# Exploring a nanobody interface with FliT

The target is the bacterial flagellar protein FliT: MTNPEPTQQAHDLLQKMSGIVDALVHAVQESRYDEIGTLLDQRDDCQGALESVAQTGPLQPESLSPYLEQIQEKDRRLEALLQNGRARSREGLDALAQRSRARQAYQEGDSQ

The starting nanobody, numbered sequentially along its chain: EVQLVESGGGLVQAGGSLRLSCVASGIDVETAWLAWYRQPPGNERDWVATIVRSLILRADSVKGRFTVSRDNAKNTLYLQMNSLEPEDTATYYCWDQTRKIWGQGTLVTVSS

Every structure and outcome described here is a model's prediction, not an experimental measurement.

## 1. Threonine 98 to proline

Q: The binder's Thr98, in CDR3, only grazes the target's Pro61 and Glu62. Does changing threonine 98 to proline favour or disfavour binding?

A: It is predicted to disfavour binding strongly, so the starting design stays. The mutant cannot be placed reliably on FliT. Such light contacts hardly explain the loss; threonine may instead help shape the loop.

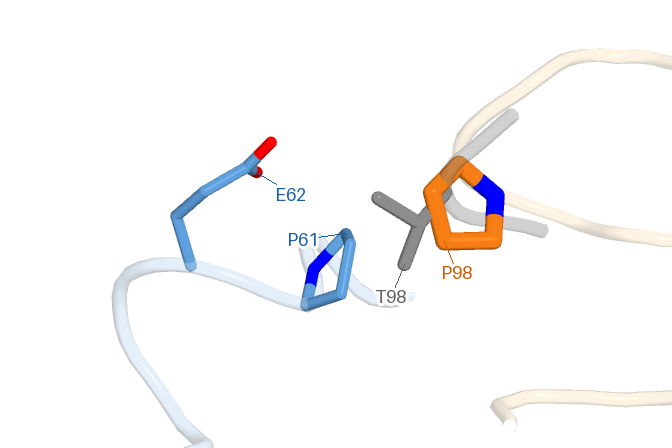
Threonine 98 to proline near the target's Pro61 and Glu62, with the old side chain gray, the new one orange and target residues blue. In every panel, a dashed line is a polar contact in that particular model; the text follows the consensus of the predictions, so the two can differ.

## 2. Alanine 59 to tyrosine

Q: In CDR2, the binder's Ala59 brushes the target's Gln55. What does alanine 59 to tyrosine do to affinity?

A: It lowers predicted affinity sharply, and alanine stays. No dependable binding arrangement emerges, perhaps because a large aromatic ring cannot fit where a methyl group sat.

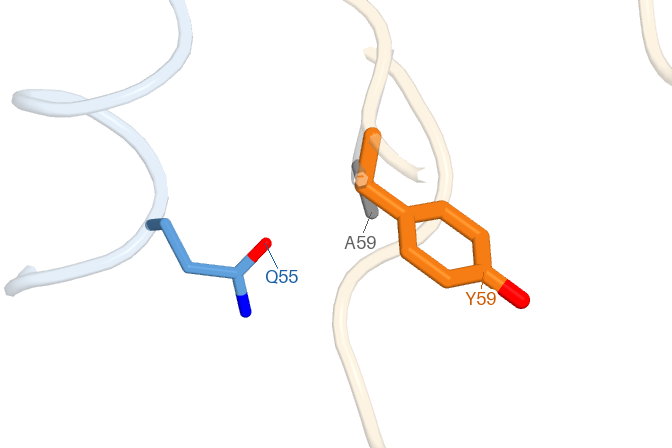
Alanine 59 to tyrosine, laid onto the earlier pose, beside the target's Gln55.

## 3. Leucine 57 to lysine

Q: The binder's Leu57, in CDR2, rests against Leu50 and Glu51 on a target helix. Is binding enhanced by changing leucine 57 to lysine?

A: No, predicted binding is greatly diminished, and the change is dropped. Lysine could in principle pair with Glu51, but the mutant finds no convincing pose. The site probably depends on the fit of leucine's branched, nonpolar tip.

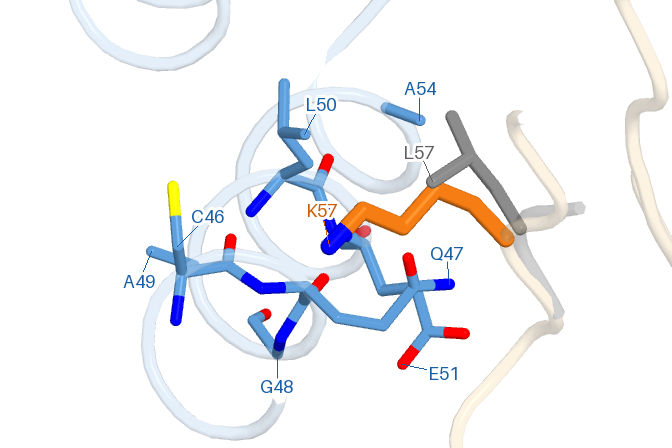
Leucine 57 to lysine, laid onto the earlier pose, with target residues including Gln47, Leu50, Glu51 and Ala54.

## 4. Threonine 98 to serine

Q: Return to the binder's Thr98, at the fringe of the target's Pro61 and Glu62. What verdict would you give threonine 98 to serine?

A: Unfavourable: modelled binding goes far down, and threonine stays. Serine keeps the hydroxyl, yet gives no trustworthy pose. Both proline and serine lack threonine's branch near the backbone, which may support the loop, though the contacts cannot establish this.

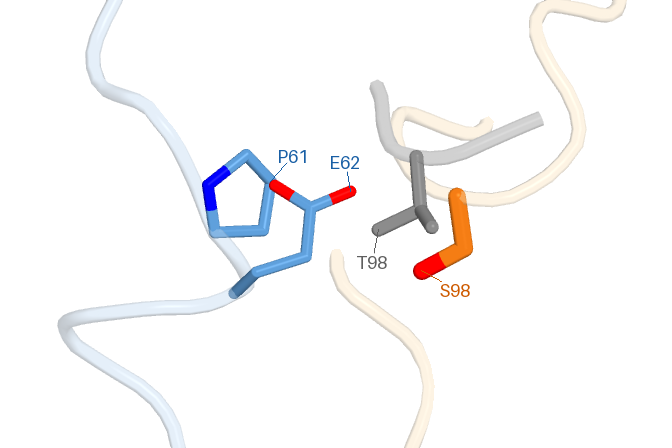
Threonine 98 to serine, laid onto the earlier pose, near the target's Pro61 and Glu62.

## 5. Leucine 57 to valine

Q: Relative to the best design so far, would leucine 57 to valine, where the binder meets the target's Leu50 and Glu51, raise or lower binding?

A: It is expected to lower it greatly, so leucine remains. The mutant's placement is uncertain. Being nonpolar is apparently not enough: valine is shorter and branches earlier, so it may not reproduce leucine's fit.

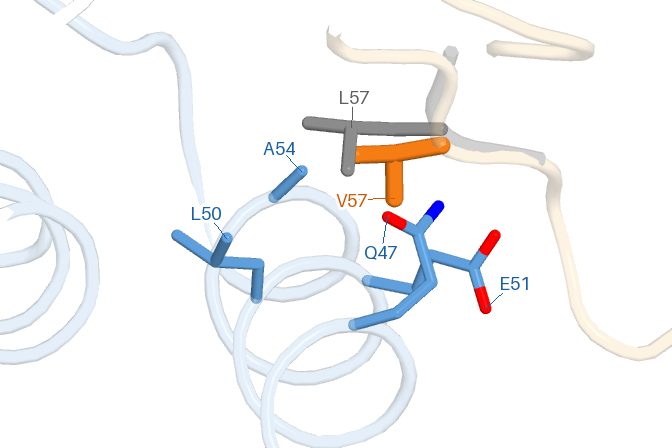
Leucine 57 to valine, laid onto the earlier pose, with the target's Gln47, Leu50, Glu51 and Ala54.

## 6. Leucine 55 to tyrosine

Q: The binder's Leu55, in CDR2, nestles against the target's Met17 and Leu68. Does leucine 55 to tyrosine favour or disfavour binding?

A: It heavily disfavours computed binding and is not kept. No reliable complex emerges. This hydrophobic spot may be unable to accommodate a long, rigid ring with a polar tip.

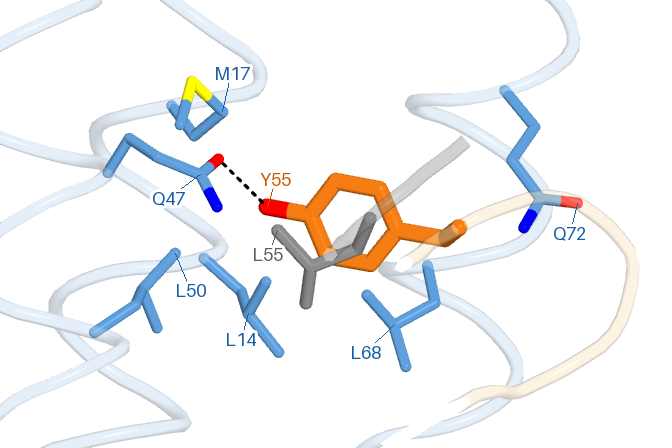
Leucine 55 to tyrosine among target residues including Leu14, Met17, Leu50 and Leu68.

## 7. Arginine 53 to methionine

Q: The binder's Arg53, in CDR2, lies along the target's Leu68, Glu69 and Gln72, forming a salt bridge with Glu69 and a hydrogen bond to Gln72. What does arginine 53 to methionine do to affinity?

A: It raises predicted affinity, and this mutant becomes the best design so far. Met53 covers the same residues without either polar link, while the binder's Asp60 gains a backbone hydrogen bond to the target's Gln55. Nonpolar contact may be what matters here, since exposed salt bridges often repay little of the cost of shedding water.

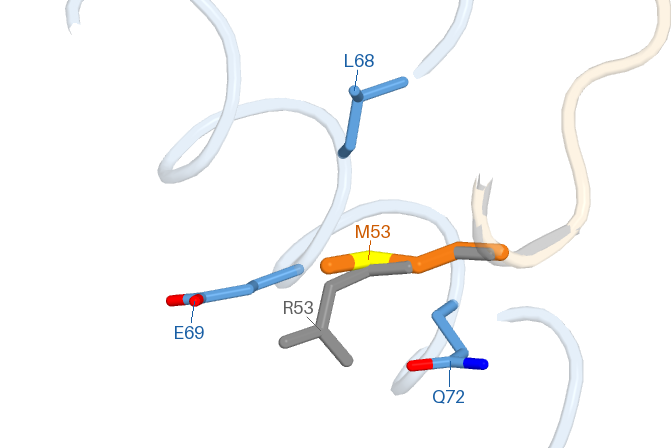
Arginine 53 to methionine against the target's Leu68, Glu69 and Gln72.

## 8. Leucine 55 to tyrosine, with Met53

Q: With Met53 carried forward, the binder's Leu55 leans on the target's Leu68. Is binding enhanced by leucine 55 to tyrosine in this setting?

A: No, modelled binding is again much diminished, and leucine stays. The pose is once more uncertain, suggesting that the nearby methionine does nothing to make room for the ring.

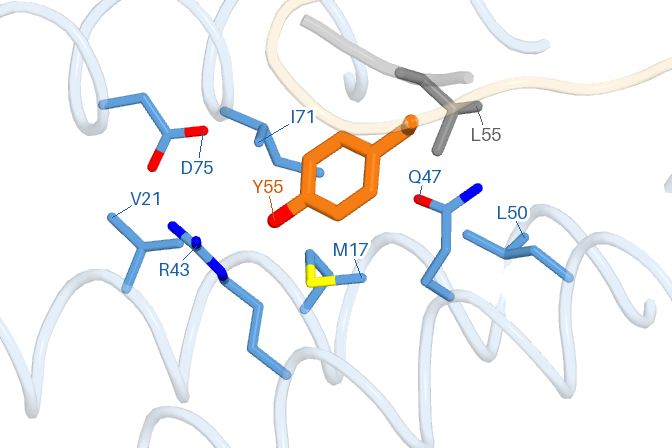
Leucine 55 to tyrosine with target residues including Met17, Val21, Leu50 and Ile71.

## 9. Valine 52 to alanine

Q: The binder's Val52, in CDR2, also presses against the target's Leu68. What verdict would you give valine 52 to alanine?

A: Favourable: predicted binding goes up, and Ala52 joins Met53 in the best design so far. Alanine only skims Leu68, and the backbone hydrogen bond between the binder's Asp60 and the target's Gln55 disappears. These losses do not explain the gain; a smaller side chain may let its neighbours settle better around Leu68.

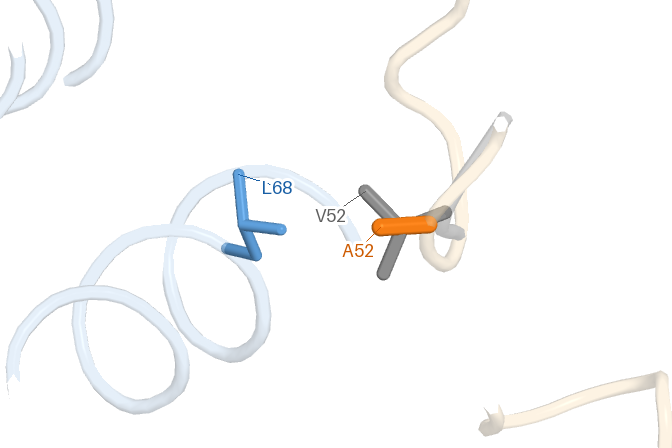
Valine 52 to alanine beside the target's Leu68.

## 10. Tryptophan 95 to isoleucine

Q: In the best design so far, the binder's Trp95, in CDR3, sits against Pro58 in a target loop. Would tryptophan 95 to isoleucine raise or lower binding?

A: Lower it, by prediction, so tryptophan is retained. Ile95 makes no lasting target contact, and the binder's Trp33 loses a hydrogen bond to the target's Ser65. Aromatic faces pair well with proline rings, and isoleucine probably lacks the reach to substitute.

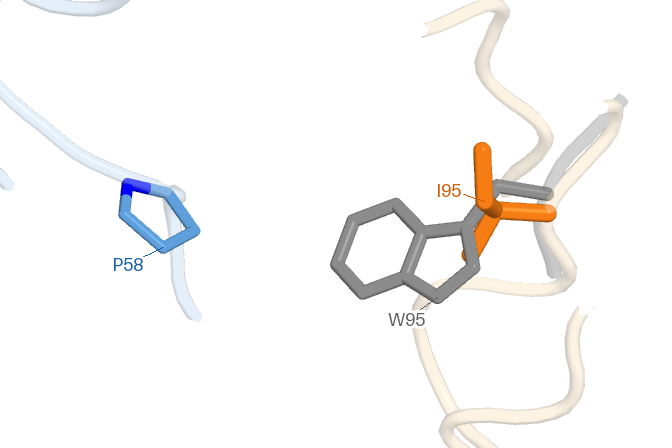
Tryptophan 95 to isoleucine near the target's Pro58.

## 11. Leucine 57 to isoleucine

Q: The binder's Leu57 still contacts the target's Leu50 and Glu51. Does leucine 57 to isoleucine, which rearranges the same atoms, favour or disfavour binding?

A: It strongly disfavours predicted binding and is set aside. Yet Ile57 keeps both contacts and adds the target's Ala54 and Leu59. The binder's Arg58 and Asp60 also gain backbone hydrogen bonds to the target's Gln55, with Asp60 resting against it. The contacts do not account for the loss, though branching next to the backbone might strain this stretch of CDR2.

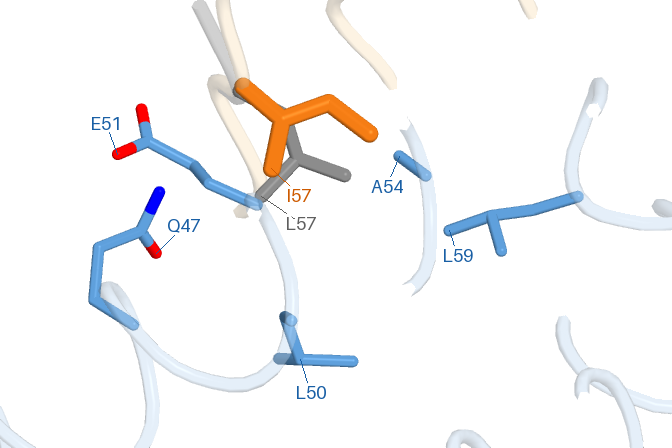
Leucine 57 to isoleucine with the target's Gln47, Leu50, Glu51, Ala54 and Leu59.

## 12. Alanine 32 to serine

Q: The binder's Ala32, in CDR1, has no consistent contact with FliT. What does alanine 32 to serine do to affinity?

A: Nothing meaningful: computed affinity holds steady, and alanine stays. Serine does not engage the target either, so its hydroxyl presumably has little to help or hinder.

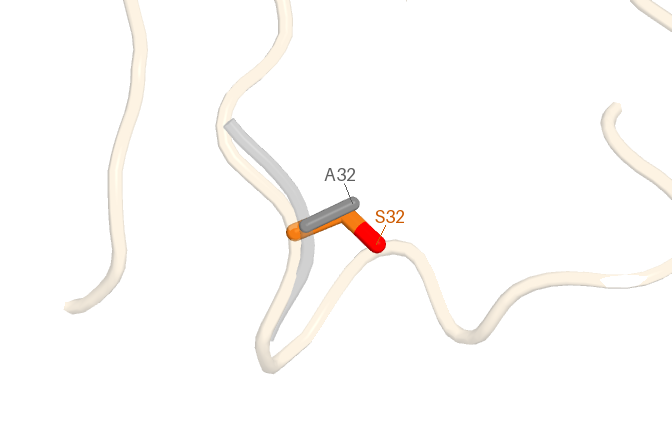
Alanine 32 to serine, with no target residue close enough to be drawn.

## 13. Leucine 55 to tyrosine, with Ala52 and Met53

Q: The binder now has the smaller Ala52, and its Leu55 still meets the target's Leu68. Is binding enhanced by leucine 55 to tyrosine here?

A: No, predicted binding is severely diminished, and leucine is kept. Tyr55 reaches the target's Leu68 and Ile71, but the binder shifts position. The likely reading is that the ring cannot fit without disturbing the wider interface.

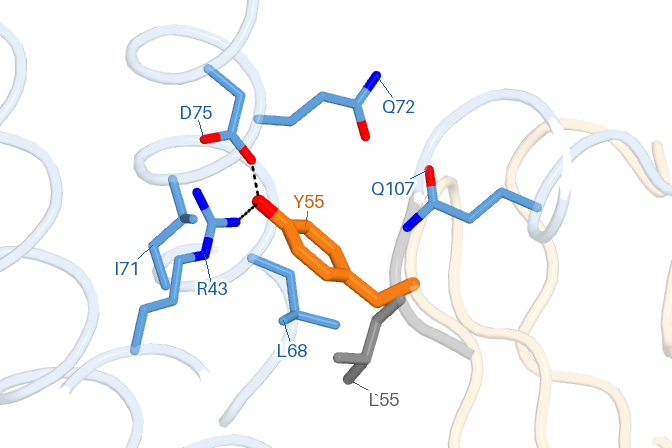
Leucine 55 to tyrosine, with the old binder laid onto the new pose, near target residues including Leu68, Ile71, Gln72 and Asp75.

## 14. Glutamine 97 to asparagine

Q: The binder's Gln97, in CDR3, hydrogen-bonds to the backbone of the target's Leu59 and lies against its Pro61. What verdict would you give glutamine 97 to asparagine?

A: Unfavourable: modelled binding goes down, so glutamine remains. Asn97 keeps both interactions, leaving no obvious explanation. Being one carbon shorter, it may make them with poorer geometry.

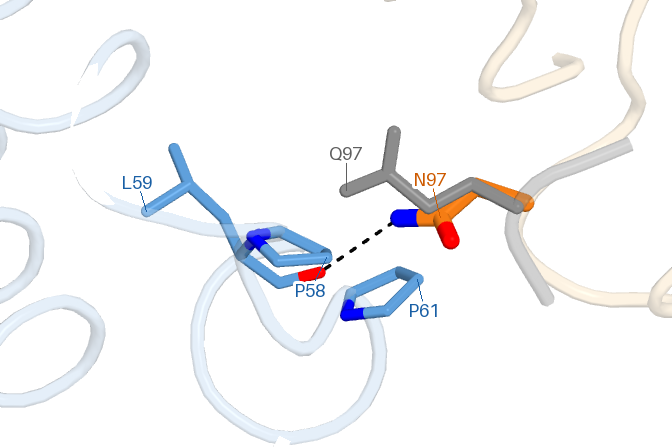
Glutamine 97 to asparagine beside the target's Pro58, Leu59 and Pro61.

## 15. Leucine 57 to serine

Q: Consider again the binder's Leu57, against the target's Leu50 and Glu51. Would leucine 57 to serine raise or lower binding relative to the best design so far?

A: It is expected to lower it steeply, and the change is discarded. The mutant has no well-defined placement. With lysine, valine, isoleucine and serine all faring poorly, the site appears to need both leucine's hydrophobicity and its shape.

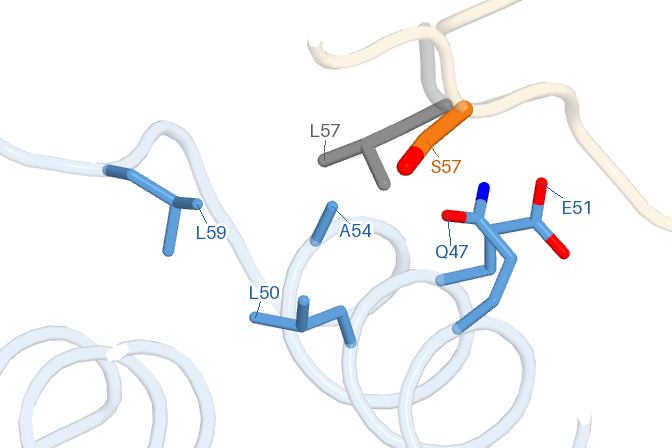
Leucine 57 to serine, laid onto the earlier pose, with the target's Gln47, Leu50, Glu51, Ala54 and Leu59.

## 16. Tryptophan 33 to leucine

Q: The binder's Trp33, in CDR1, spans the target's Leu59, Pro61, Leu64 and Leu68 and hydrogen-bonds to its Ser65. Does tryptophan 33 to leucine favour or disfavour binding?

A: It greatly disfavours computed binding, and tryptophan stays. The binder moves, Leu33 meets the target's Leu68, Glu69 and Gln72, and the binder's Gln97 loses its hydrogen bond to the target's Leu59 backbone. Tryptophan's broad ring and hydrogen-bond donor probably anchor the pose, and leucine offers neither.

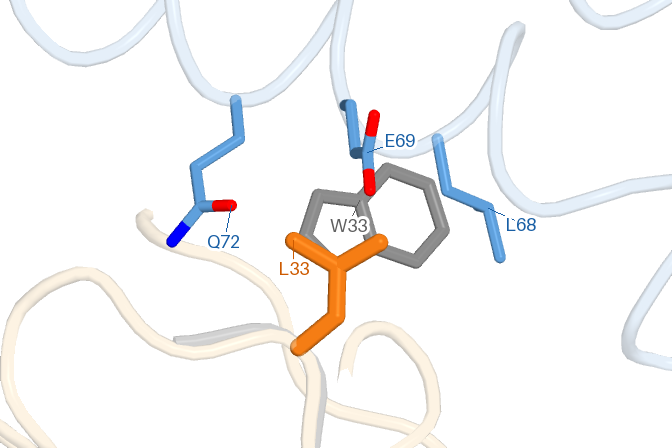
Tryptophan 33 to leucine, with the old binder laid onto the new pose, near the target's Leu68, Glu69 and Gln72.

## 17. Arginine 58 to asparagine

Q: The binder's Arg58, in CDR2, makes a backbone hydrogen bond to the target's Glu51. What does arginine 58 to asparagine do to affinity?

A: Predicted affinity stays about level, and arginine is kept. Asn58 makes the same bond. Because that bond uses the backbone, the side chain probably matters little.

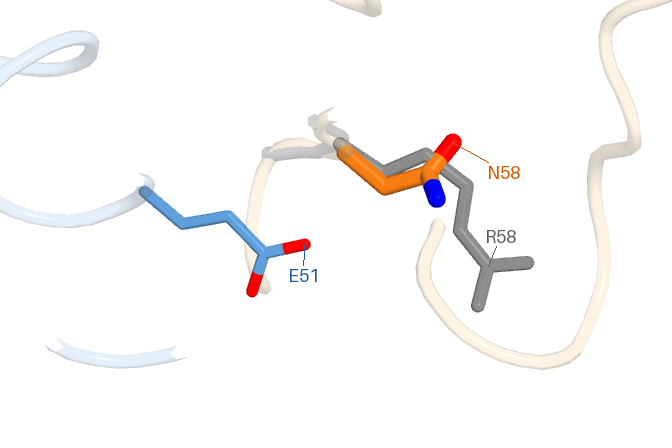
Arginine 58 to asparagine beside the target's Glu51.

## What this target wants from a binder

The best design overall carries two changes, arginine 53 to methionine and valine 52 to alanine. It is predicted to bind far better than the starting design, with moderate confidence in the modelled interface.

Its sequence is: EVQLVESGGGLVQAGGSLRLSCVASGIDVETAWLAWYRQPPGNERDWVATIAMSLILRADSVKGRFTVSRDNAKNTLYLQMNSLEPEDTATYYCWDQTRKIWGQGTLVTVSS

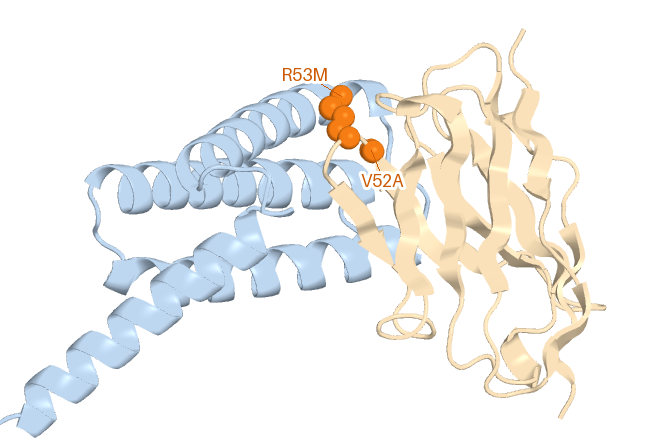
The whole final complex, with FliT pale blue, the binder pale orange and the changed side chains, Ala52 and Met53, as orange spheres.

The predictions favour a binder that covers FliT's helices, and the loop between two of them, with well-fitted nonpolar side chains. The binder's Trp33 spans the hydrophobic surface from the target's Leu59 to Leu68. Around that same Leu68, the preferred binder residues are a small alanine at 52, an uncharged methionine at 53 and leucine at 55. Against the target's Leu50 and Glu51, binder position 57 favours leucine over every alternative tried. In CDR3, the preference is for tryptophan at 95 against the target's Pro58, glutamine at 97 reaching the target's Leu59 backbone, and threonine at 98.

Backbone hydrogen bonds link the binder's Ile56 and Arg58 to the target's Gln47 and Glu51, respectively. In the binder's framework, Trp47 meets the target's Ala54 and Gln55, and Lys63 forms a salt bridge with the target's Glu51, although no mutant tests either position.

The predictions argue against tyrosine at binder positions 55 and 59, against shrinking Trp33 or Trp95, and against assuming that conservative changes are safe at 57, 97 or 98. Serine at 32 and asparagine at 58 are tolerated without benefit. On this surface, predicted binding seems to depend more on how well side chains fit than on how many contacts they make.